The target is the probable cGMP 3',5'-cyclic phosphodiesterase subunit delta, a member of a family known for carrying lipid-modified proteins. The site is a stretch of exposed beta strands, offering backbone hydrogen bonds alongside aromatic and charged side chains.

Target sequence: MGTDDVAKSEKIREGFQINWLILRDADTGKILWQENKDFSCPDVEHEARVPIKILDLRAVSREINFSTVEAMENFRLDQKVLFKGRIMEEWFFEMGWVSPNTTNTWQSTIEAAPESQMMPAKVLNGNVTIETSFFDGETLISKSVVRLYYI

Starting minibinder, 93 residues: ELRDEILRLVREAVRALRREIRRRRRRPSASDERRLDRLKEQIEEAAKSFPKVESIDVTFQKSGGRLMLQVKILYKEKGSDDWSTIAFQIFVN

Predicted complex (target, then binder):
Amino acid sequence: MGTDDVAKSEKIREGFQINWLILRDADTGKILWQENKDFSCPDVEHEARVPIKILDLRAVSREINFSTVEAMENFRLDQKVLFKGRIMEEWFFEMGWVSPNTTNTWQSTIEAAPESQMMPAKVLNGNVTIETSFFDGETLISKSVVRLYYI
Amino acid sequence: ELRDEILRLVREAVRALRREIRRRRRRPSASDERRLDRLKEQIEEAAKSFPKVESIDVTFQKSGGRLMLQVKILYKEKGSDDWSTIAFQIFVN
Repeated sequence: MGTDDVAKSEKIREGFQINWLILRDADTGKILWQENKDFSCPDVEHEARVPIKILDLRAVSREINFSTVEAMENFRLDQKVLFKGRIMEEWFFEMGWVSPNTTNTWQSTIEAAPESQMMPAKVLNGNVTIETSFFDGETLISKSVVRLYYI
Repeated sequence: ELRDEILRLVREAVRALRREIRRRRRRPSASDERRLDRLKEQIEEAAKSFPKVESIDVTFQKSGGRLMLQVKILYKEKGSDDWSTIAFQIFVN
């Protein structure tokens, strides 16, 4: 753990922000949910109130719009989906090279788990958190938590 | 417009890839790689009318033992001095 790694992390973080996040029905393209705030901010547990029907969809498109001052060699996410603190799923998404001084839209299609394995909305509501770690390669940029409510 | 056309091309390629990969293997074959080459060519053709596209990258990526198709495009939006990226990722297995 060199001093260069800490300085690099701080410089990237300082120039990084999420501008907005959109969830769409991947089959229709219809917006299901949108928030214009920096969900990468580690200072608070964010909340997201999503439509309950999202649990019935075959696939959801997640769009992340973010700006960066610093170039990133391998921008990536490690996302843990937790139910009452237990990890249910872990997802890894890599965008790769990101040019400096850009605003970027990153769309990932996320398919539902087999329907026979899904819990009811009543059980999930308020009990699901998504912990997201934002990296450039192995350098941590930010770590944030979002709690889900189904409405 | 260009975004919608690219997404249409990507979805078509994903359907074809899923038929081949789902049945047989977790790793892409030479045939799968040739399909990505054709997709890149199709996107390049669609982008000819959009003069500020700087680069198009079409690759497979691994995620948690699964395989994703990624298309990443670096471009300038009309009226902007800043570069923008749009990236699409879809699991193929």

The binder's third strand pairs with the target's backbone from Thr103 to Thr109, using Thr85, Ala87 and Gln89. Binder Gln70 and Lys72 rest against target Met95, while binder Arg18 and Arg66 form salt bridges with target Glu111. Each design below changes the running best and is compared with it. All structures and effects are computational predictions judged at the interface, not measurements.

## Design 1: Ser84Leu

What happens when Ser84Leu puts a hydrophobic side chain on the binder's third strand?

Result: The predicted effect is strongly negative. Ser84 only grazes target Thr103, yet with leucine the binder has no reliably predicted position on the target. That faint contact does not explain so large a loss.

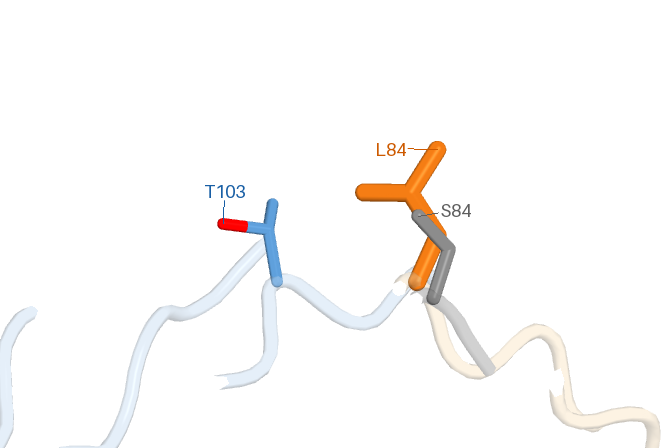
Ser84Leu near target Thr103, with the old side chain in gray, the new one in orange and the target in blue. Dashes in these pictures mark polar contacts in a single prediction; a bond that most other predictions lack is treated as absent in the text.

## Design 2: Arg3Lys, Ile90Val and Phe91Tyr

How do three conservative changes fare together: Arg3Lys in the first helix, with Ile90Val and Phe91Tyr in the third strand?

Result: Predicted affinity decreases sharply. Lys3 gains a salt bridge with target Glu63 but sits near the like-charged target Arg24. Val90 keeps the packing against target Thr109. Binder Phe91 touches target Trp91 and Phe93, whereas tyrosine keeps only Trp91, and binder Lys72 stops packing against target Met95. Lost packing may outweigh the new salt bridge, though no single change can be blamed.

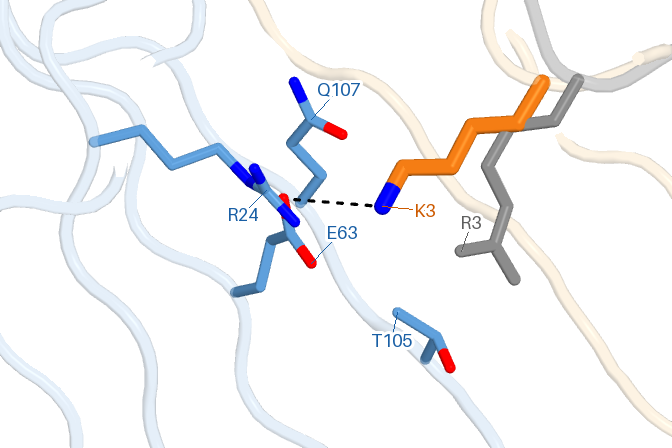
Arg3Lys with target Arg24, Glu63, Thr105 and Gln107.

## Design 3: Gln61Asn, Leu74Thr and Ile90Leu

What about one change in each binder strand: Gln61Asn, Leu74Thr and Ile90Leu?

Result: The set is predicted to weaken binding greatly. Beforehand, Gln61 and Leu74 merely brush target Glu94 and Ser99, respectively, and Ile90 lies against target Thr109. Afterward, the binder's placement is too uncertain to read contacts from. Leucine favors strands less than isoleucine does, which could contribute, but the changes cannot be separated.

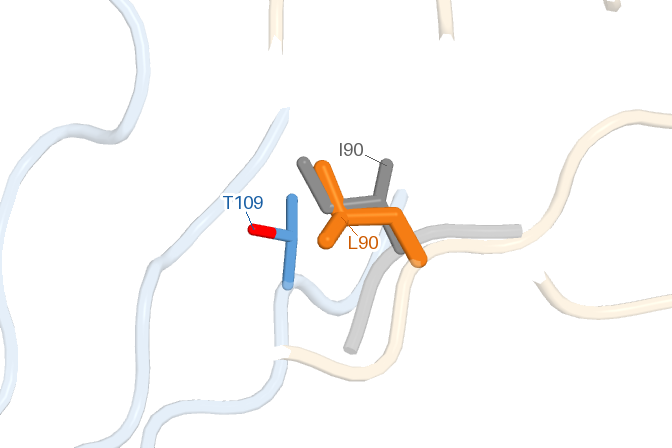
Ile90Leu beside target Thr109, with the variant overlaid on the earlier pose.

## Design 4: Arg66Tyr

What does trading a charge for an aromatic ring do, with Arg66Tyr in the second strand?

Result: The change is predicted to be neutral. Position 66 gives up its salt bridge with target Glu111 and leans on target Trp91 instead. Binder Ser63 gains packing with target Phe92, while binder Arg11 loses its hydrogen bond to the backbone of target Ala26. Gains and losses appear to cancel, and Arg66 stays.

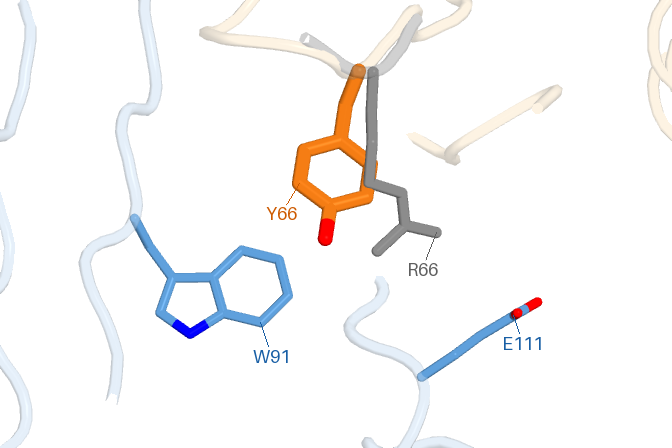
Arg66Tyr with target Trp91 and Glu111.

## Design 5: Arg66Glu

And if Arg66Glu reverses the charge at the same position?

Result: This is expected to hurt badly. Glutamate finds no stable contact with the target, and the binder shifts. Since tyrosine also drops the salt bridge at no net cost, the likelier problem is an acid that repels target Glu111 and offers no packing in return.

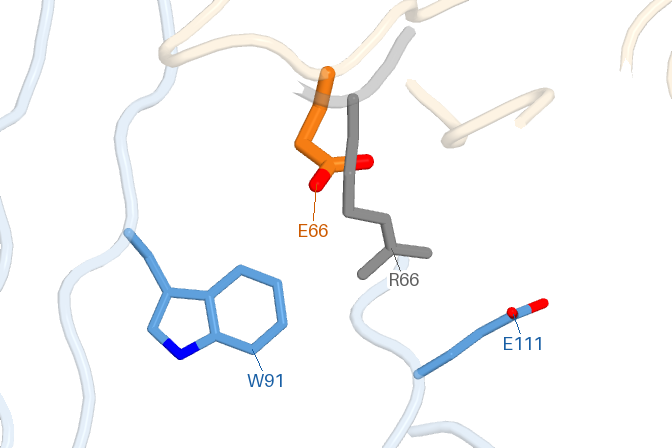
Arg66Glu with target Trp91 and Glu111.

## Design 6: Leu7Val

How does the first helix take a shorter side chain, Leu7Val?

Result: Predicted affinity decreases. Both residues only skim target Gln107, so the contacts offer no explanation. Valine's lower preference for helices is one possible cause.

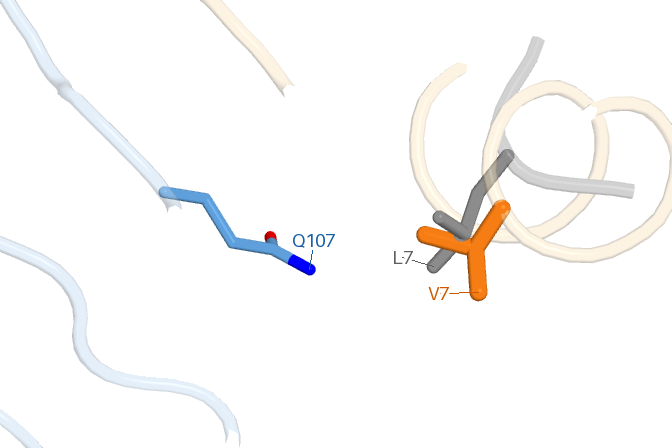
Leu7Val beside target Gln107.

## Design 7: Arg18Asn, Asp82Glu and Ile86Met

What comes of combining Arg18Asn in the first helix, Asp82Glu in a loop and Ile86Met in the third strand?

Result: The combination is predicted to be highly deleterious. Asn18 loses arginine's salt bridge with target Glu111, while binder positions 82 and 86 remain marginal contacts for target Asn101 and Thr105. Binder Arg11 and Thr85 also lose hydrogen bonds to target Ala26 and Thr103, and binder Lys72 loses its packing against target Met95. The missing salt bridge is a plausible contributor, but it is not tested alone here.

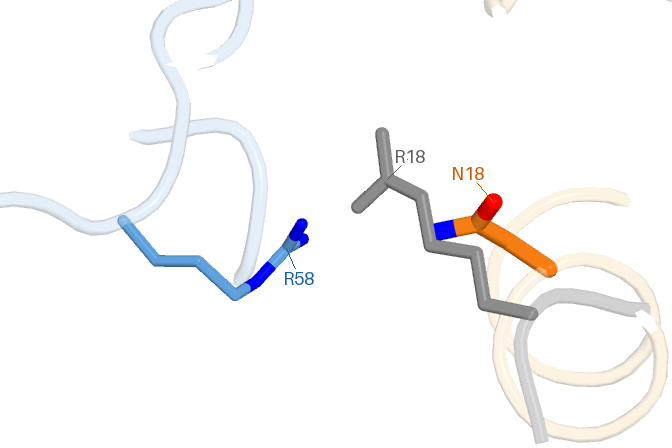
Arg18Asn near target Arg58, with the two binders superimposed.

## Design 8: Trp83Ser

What is the effect of Trp83Ser, which removes a large ring from the loop before the third strand?

Result: It is predicted to weaken binding substantially. Trp83 lies lightly against target Asn101, Thr102 and Thr103. With serine, the binder docks differently, and this residue's backbone hydrogen bonds to target Gln117. The bulky ring may help shape the loop even though it makes little direct contact.

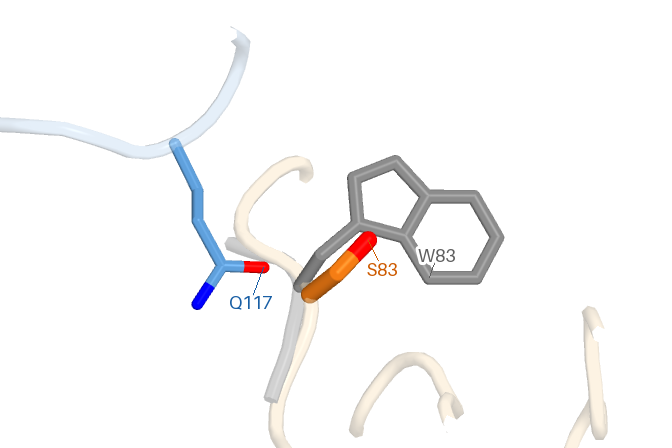
Trp83Ser and target Gln117, with the two binders superimposed.

## Design 9: Gln89Glu

What if Gln89Glu swaps an amide for an acid of the same length in the pairing strand?

Result: The predicted effect is large and negative. Glu89 keeps the backbone pairing, the packing against target Trp106 and Ser108, and the hydrogen bond to Ser108. It loses hydrogen bonds to target Trp106 and the backbone of target Glu94, and binder Thr85 unpairs from target Thr103. Glutamate's side chain cannot donate a hydrogen bond, and at this reach its charge may lack suitable partners.

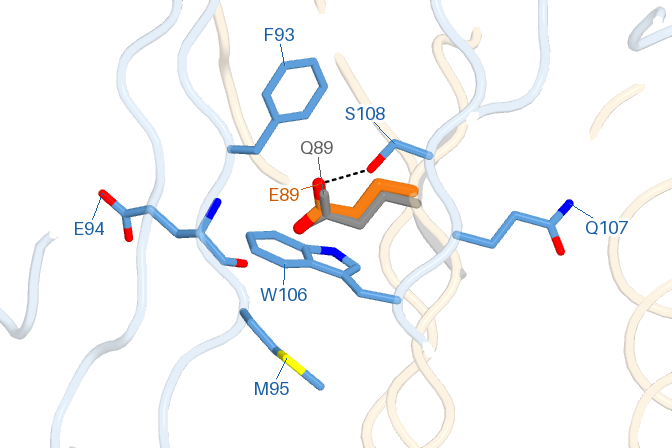
Gln89Glu among target Glu94, Trp106, Gln107 and Ser108.

## Design 10: Gln89Asp

How does the shorter acid, Gln89Asp, compare?

Result: Predicted affinity increases, making this the running best. Asp89 keeps the backbone pairing, and it both packs against and hydrogen bonds to target Trp106 and Ser108. It lets go of the backbone of target Glu94, which binder Gln70 picks up. Binder Arg11 loses its bond to target Ala26, and binder Phe91 its packing against target Phe93. Since the two acids share a charge, length probably separates them: aspartate seems better placed to meet Trp106.

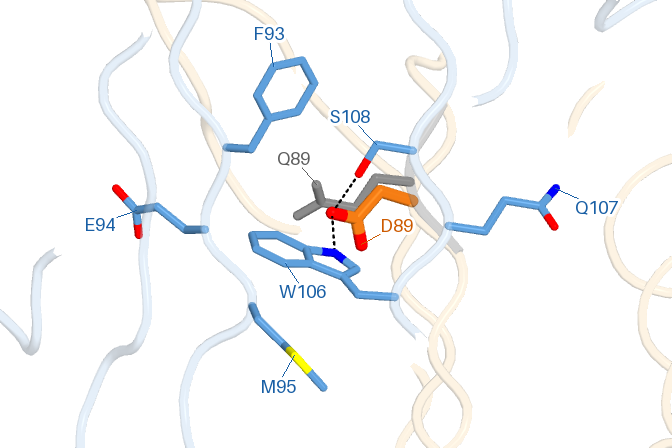
Gln89Asp among target Glu94, Trp106, Gln107 and Ser108.

## Design 11: Gln61Arg

With Asp89 in place, what does Gln61Arg do in the first strand?

Result: It is expected to help, and it is carried forward. Glutamine hardly reaches target Glu94, while the longer arginine lies against it. Their opposite charges may suit each other, although no salt bridge appears. Binder Arg11 and Gln70 gain hydrogen bonds to the target backbone at Ala26 and Met95. The improvement comes despite binder Arg66 losing its salt bridge with target Glu111, and binder Asp89 its hydrogen bond to target Ser108.

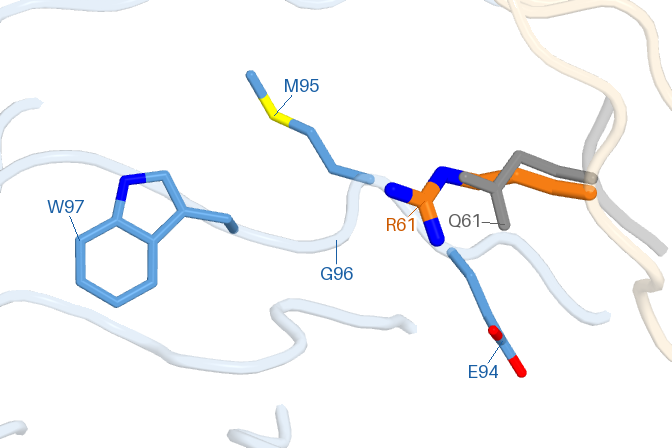
Gln61Arg with target Glu94, Met95, Gly96 and Trp97.

## Design 12: Lys72Arg, Trp83Tyr and Asp89Ser

What follows from Lys72Arg in the second strand, Trp83Tyr in the loop and Asp89Ser in the third strand?

Result: Together they are predicted to strengthen binding, and all three join the running best. Arg72 keeps lysine's hydrogen bonds to the backbone of target Met95 and Trp97, without the Met95 packing. Tyr83 retains a ring, and its backbone bonds to target Ser99. Ser89 keeps the strand pairing and the hydrogen bond to target Trp106, but no longer packs against Trp106 or Ser108.

Elsewhere, binder Arg3 and Asp82 settle against target Arg24 and Pro100, and binder Ser84 bonds to the backbone of target Thr103. Binder Thr85 loses hydrogen bonds to target Thr103 and Asn104, and binder Met68 leaves target Phe93. A better-seated loop may contribute, but the credit belongs to the set.

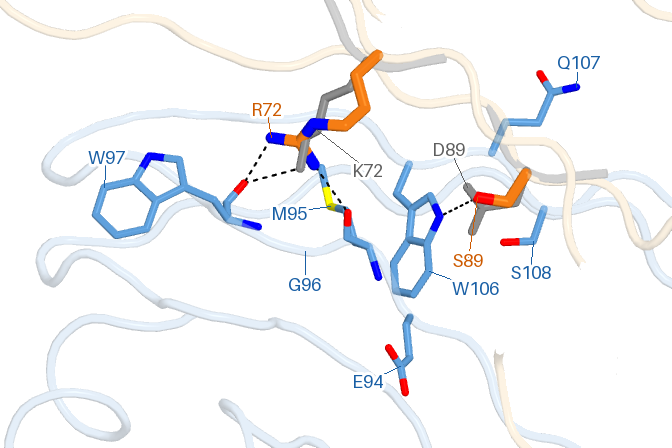
Asp89Ser and Lys72Arg with target Met95, Trp97, Trp106 and Ser108.

## Design 13: Ser89Asp

What happens if Ser89Asp restores aspartate while Arg72 and Tyr83 remain?

Result: Predicted affinity decreases steeply. The binder adopts another arrangement, with Asp89 pairing with the backbone of target Phe92 and Glu94, rather than Gln107 and Thr109, and resting against target Phe93. Serine is clearly preferred in this setting, so aspartate's earlier benefit apparently depends on the rest of the binder.

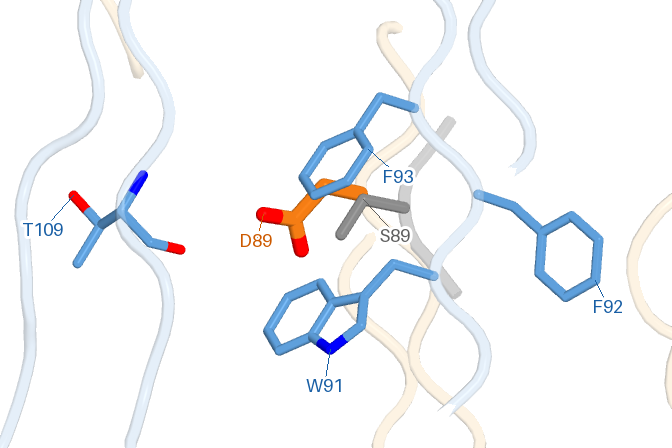
Ser89Asp with target Trp91, Phe92, Phe93 and Thr109, the two binders superimposed.

## Design 14: Ala87Val

How does the middle of the pairing strand respond to the added bulk of Ala87Val?

Result: The change is predicted to be deleterious. Valine keeps alanine's backbone pairing and contact with target Met95, and adds packing against target Trp106. However, binder Asp82, Tyr83 and Ser84 lose their contacts with target Pro100, Ser99 and Thr103. The extra bulk may nudge the strand enough to unseat the adjoining loop.

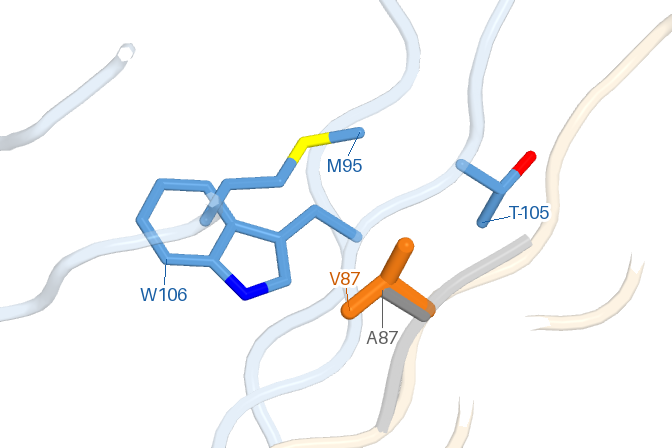
Ala87Val with target Met95, Thr105 and Trp106.

## Design 15: Arg18Tyr

What does Arg18Tyr do in the first helix, where arginine sits near target Arg58 and Glu111?

Result: The predicted effect is negative. Tyrosine removes the like charge near Arg58, but reduces the Glu111 salt bridge to a glancing contact. Binder Arg3 also loses its packing against target Arg24 and its hydrogen bond to target Gln107. Binder Arg61 trades packing for a salt bridge with target Glu94, and binder Arg66 meets target Trp91, but these apparently do not compensate.

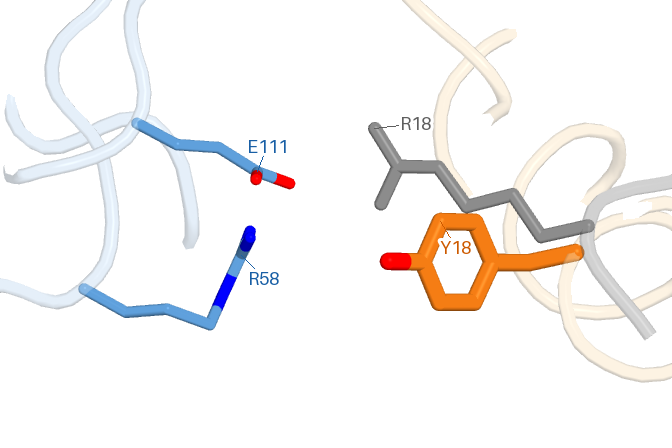
Arg18Tyr with target Arg58 and Glu111.

## Design 16: Leu7Lys

What if Leu7Lys adds a positive charge to the first helix?

Result: This is expected to hurt considerably. Where leucine lightly touches target Gln107, lysine forms a salt bridge with target Glu63, close to target Arg24. Binder Arg3, one turn away, loses its contacts with Arg24 and Gln107. The two positive binder side chains may be competing for one patch.

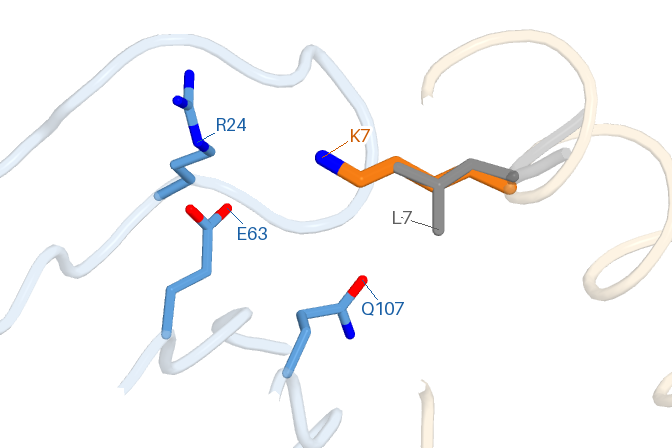
Leu7Lys with target Arg24, Glu63 and Gln107.

## Design 17: Arg11His

How does Arg11His, one more turn along that helix, fare?

Result: Predicted affinity is essentially unchanged, and Arg11 stays. In the running best, arginine has only slight contact with target Ala26, and histidine is no different. There seems to be little at stake in this swap.

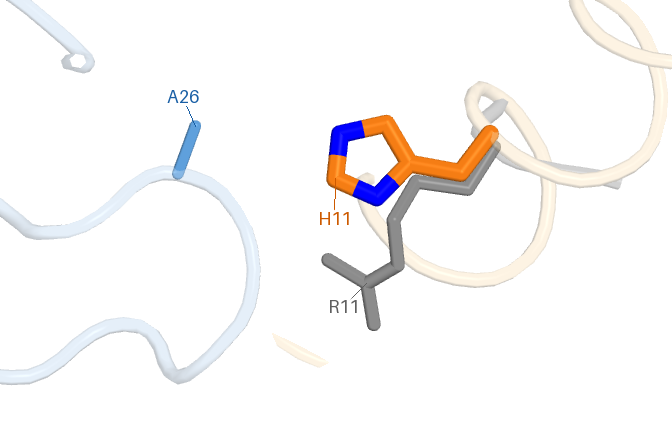
Arg11His beside target Ala26.

## What this target wants

The best overall is design 12, which carries Gln61Arg, Lys72Arg, Trp83Tyr and Gln89Ser relative to the start. It is predicted to bind far better than the starting design, and its interface is modelled with confidence.

Final sequence: ELRDEILRLVREAVRALRREIRRRRRRPSASDERRLDRLKEQIEEAAKSFPKVESIDVTFRKSGGRLMLQVRILYKEKGSDDYSTIAFSIFVN

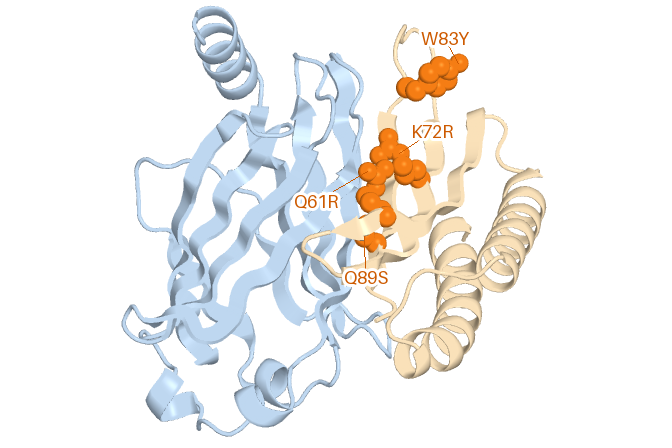
The final complex, with the target in pale blue, the binder in pale orange and side chains that differ from the start as orange spheres.

The predictions favor a binder strand whose positions 85, 87 and 89 pair with the backbone of target Thr105, Gln107 and Thr109. Small side chains suit its center: alanine at 87, against target Met95, and a short polar residue at 89 that hydrogen bonds to target Trp106, with serine preferred alongside binder Arg72 and Tyr83. Hydrophobic binder residues Phe88, Ile90 and Phe91 cover target Gln107, Thr109 and Phe93.

Around that strand, the predictions favor arginine at binder position 61 against target Glu94, and at 18 for a salt bridge with target Glu111. The best model also has hydrogen bond donors at binder positions 63, 70 and 72 facing the target backbone from Phe92 to Trp97, binder Arg3 paired with target Glu63, and an aromatic residue at binder position 83.

In the binder, the predictions argue against glutamate at 66 or 89, serine at 83, leucine at 84, valine at 87, and valine or lysine at 7. A new local contact is not expected to help when it costs the binder its hold elsewhere.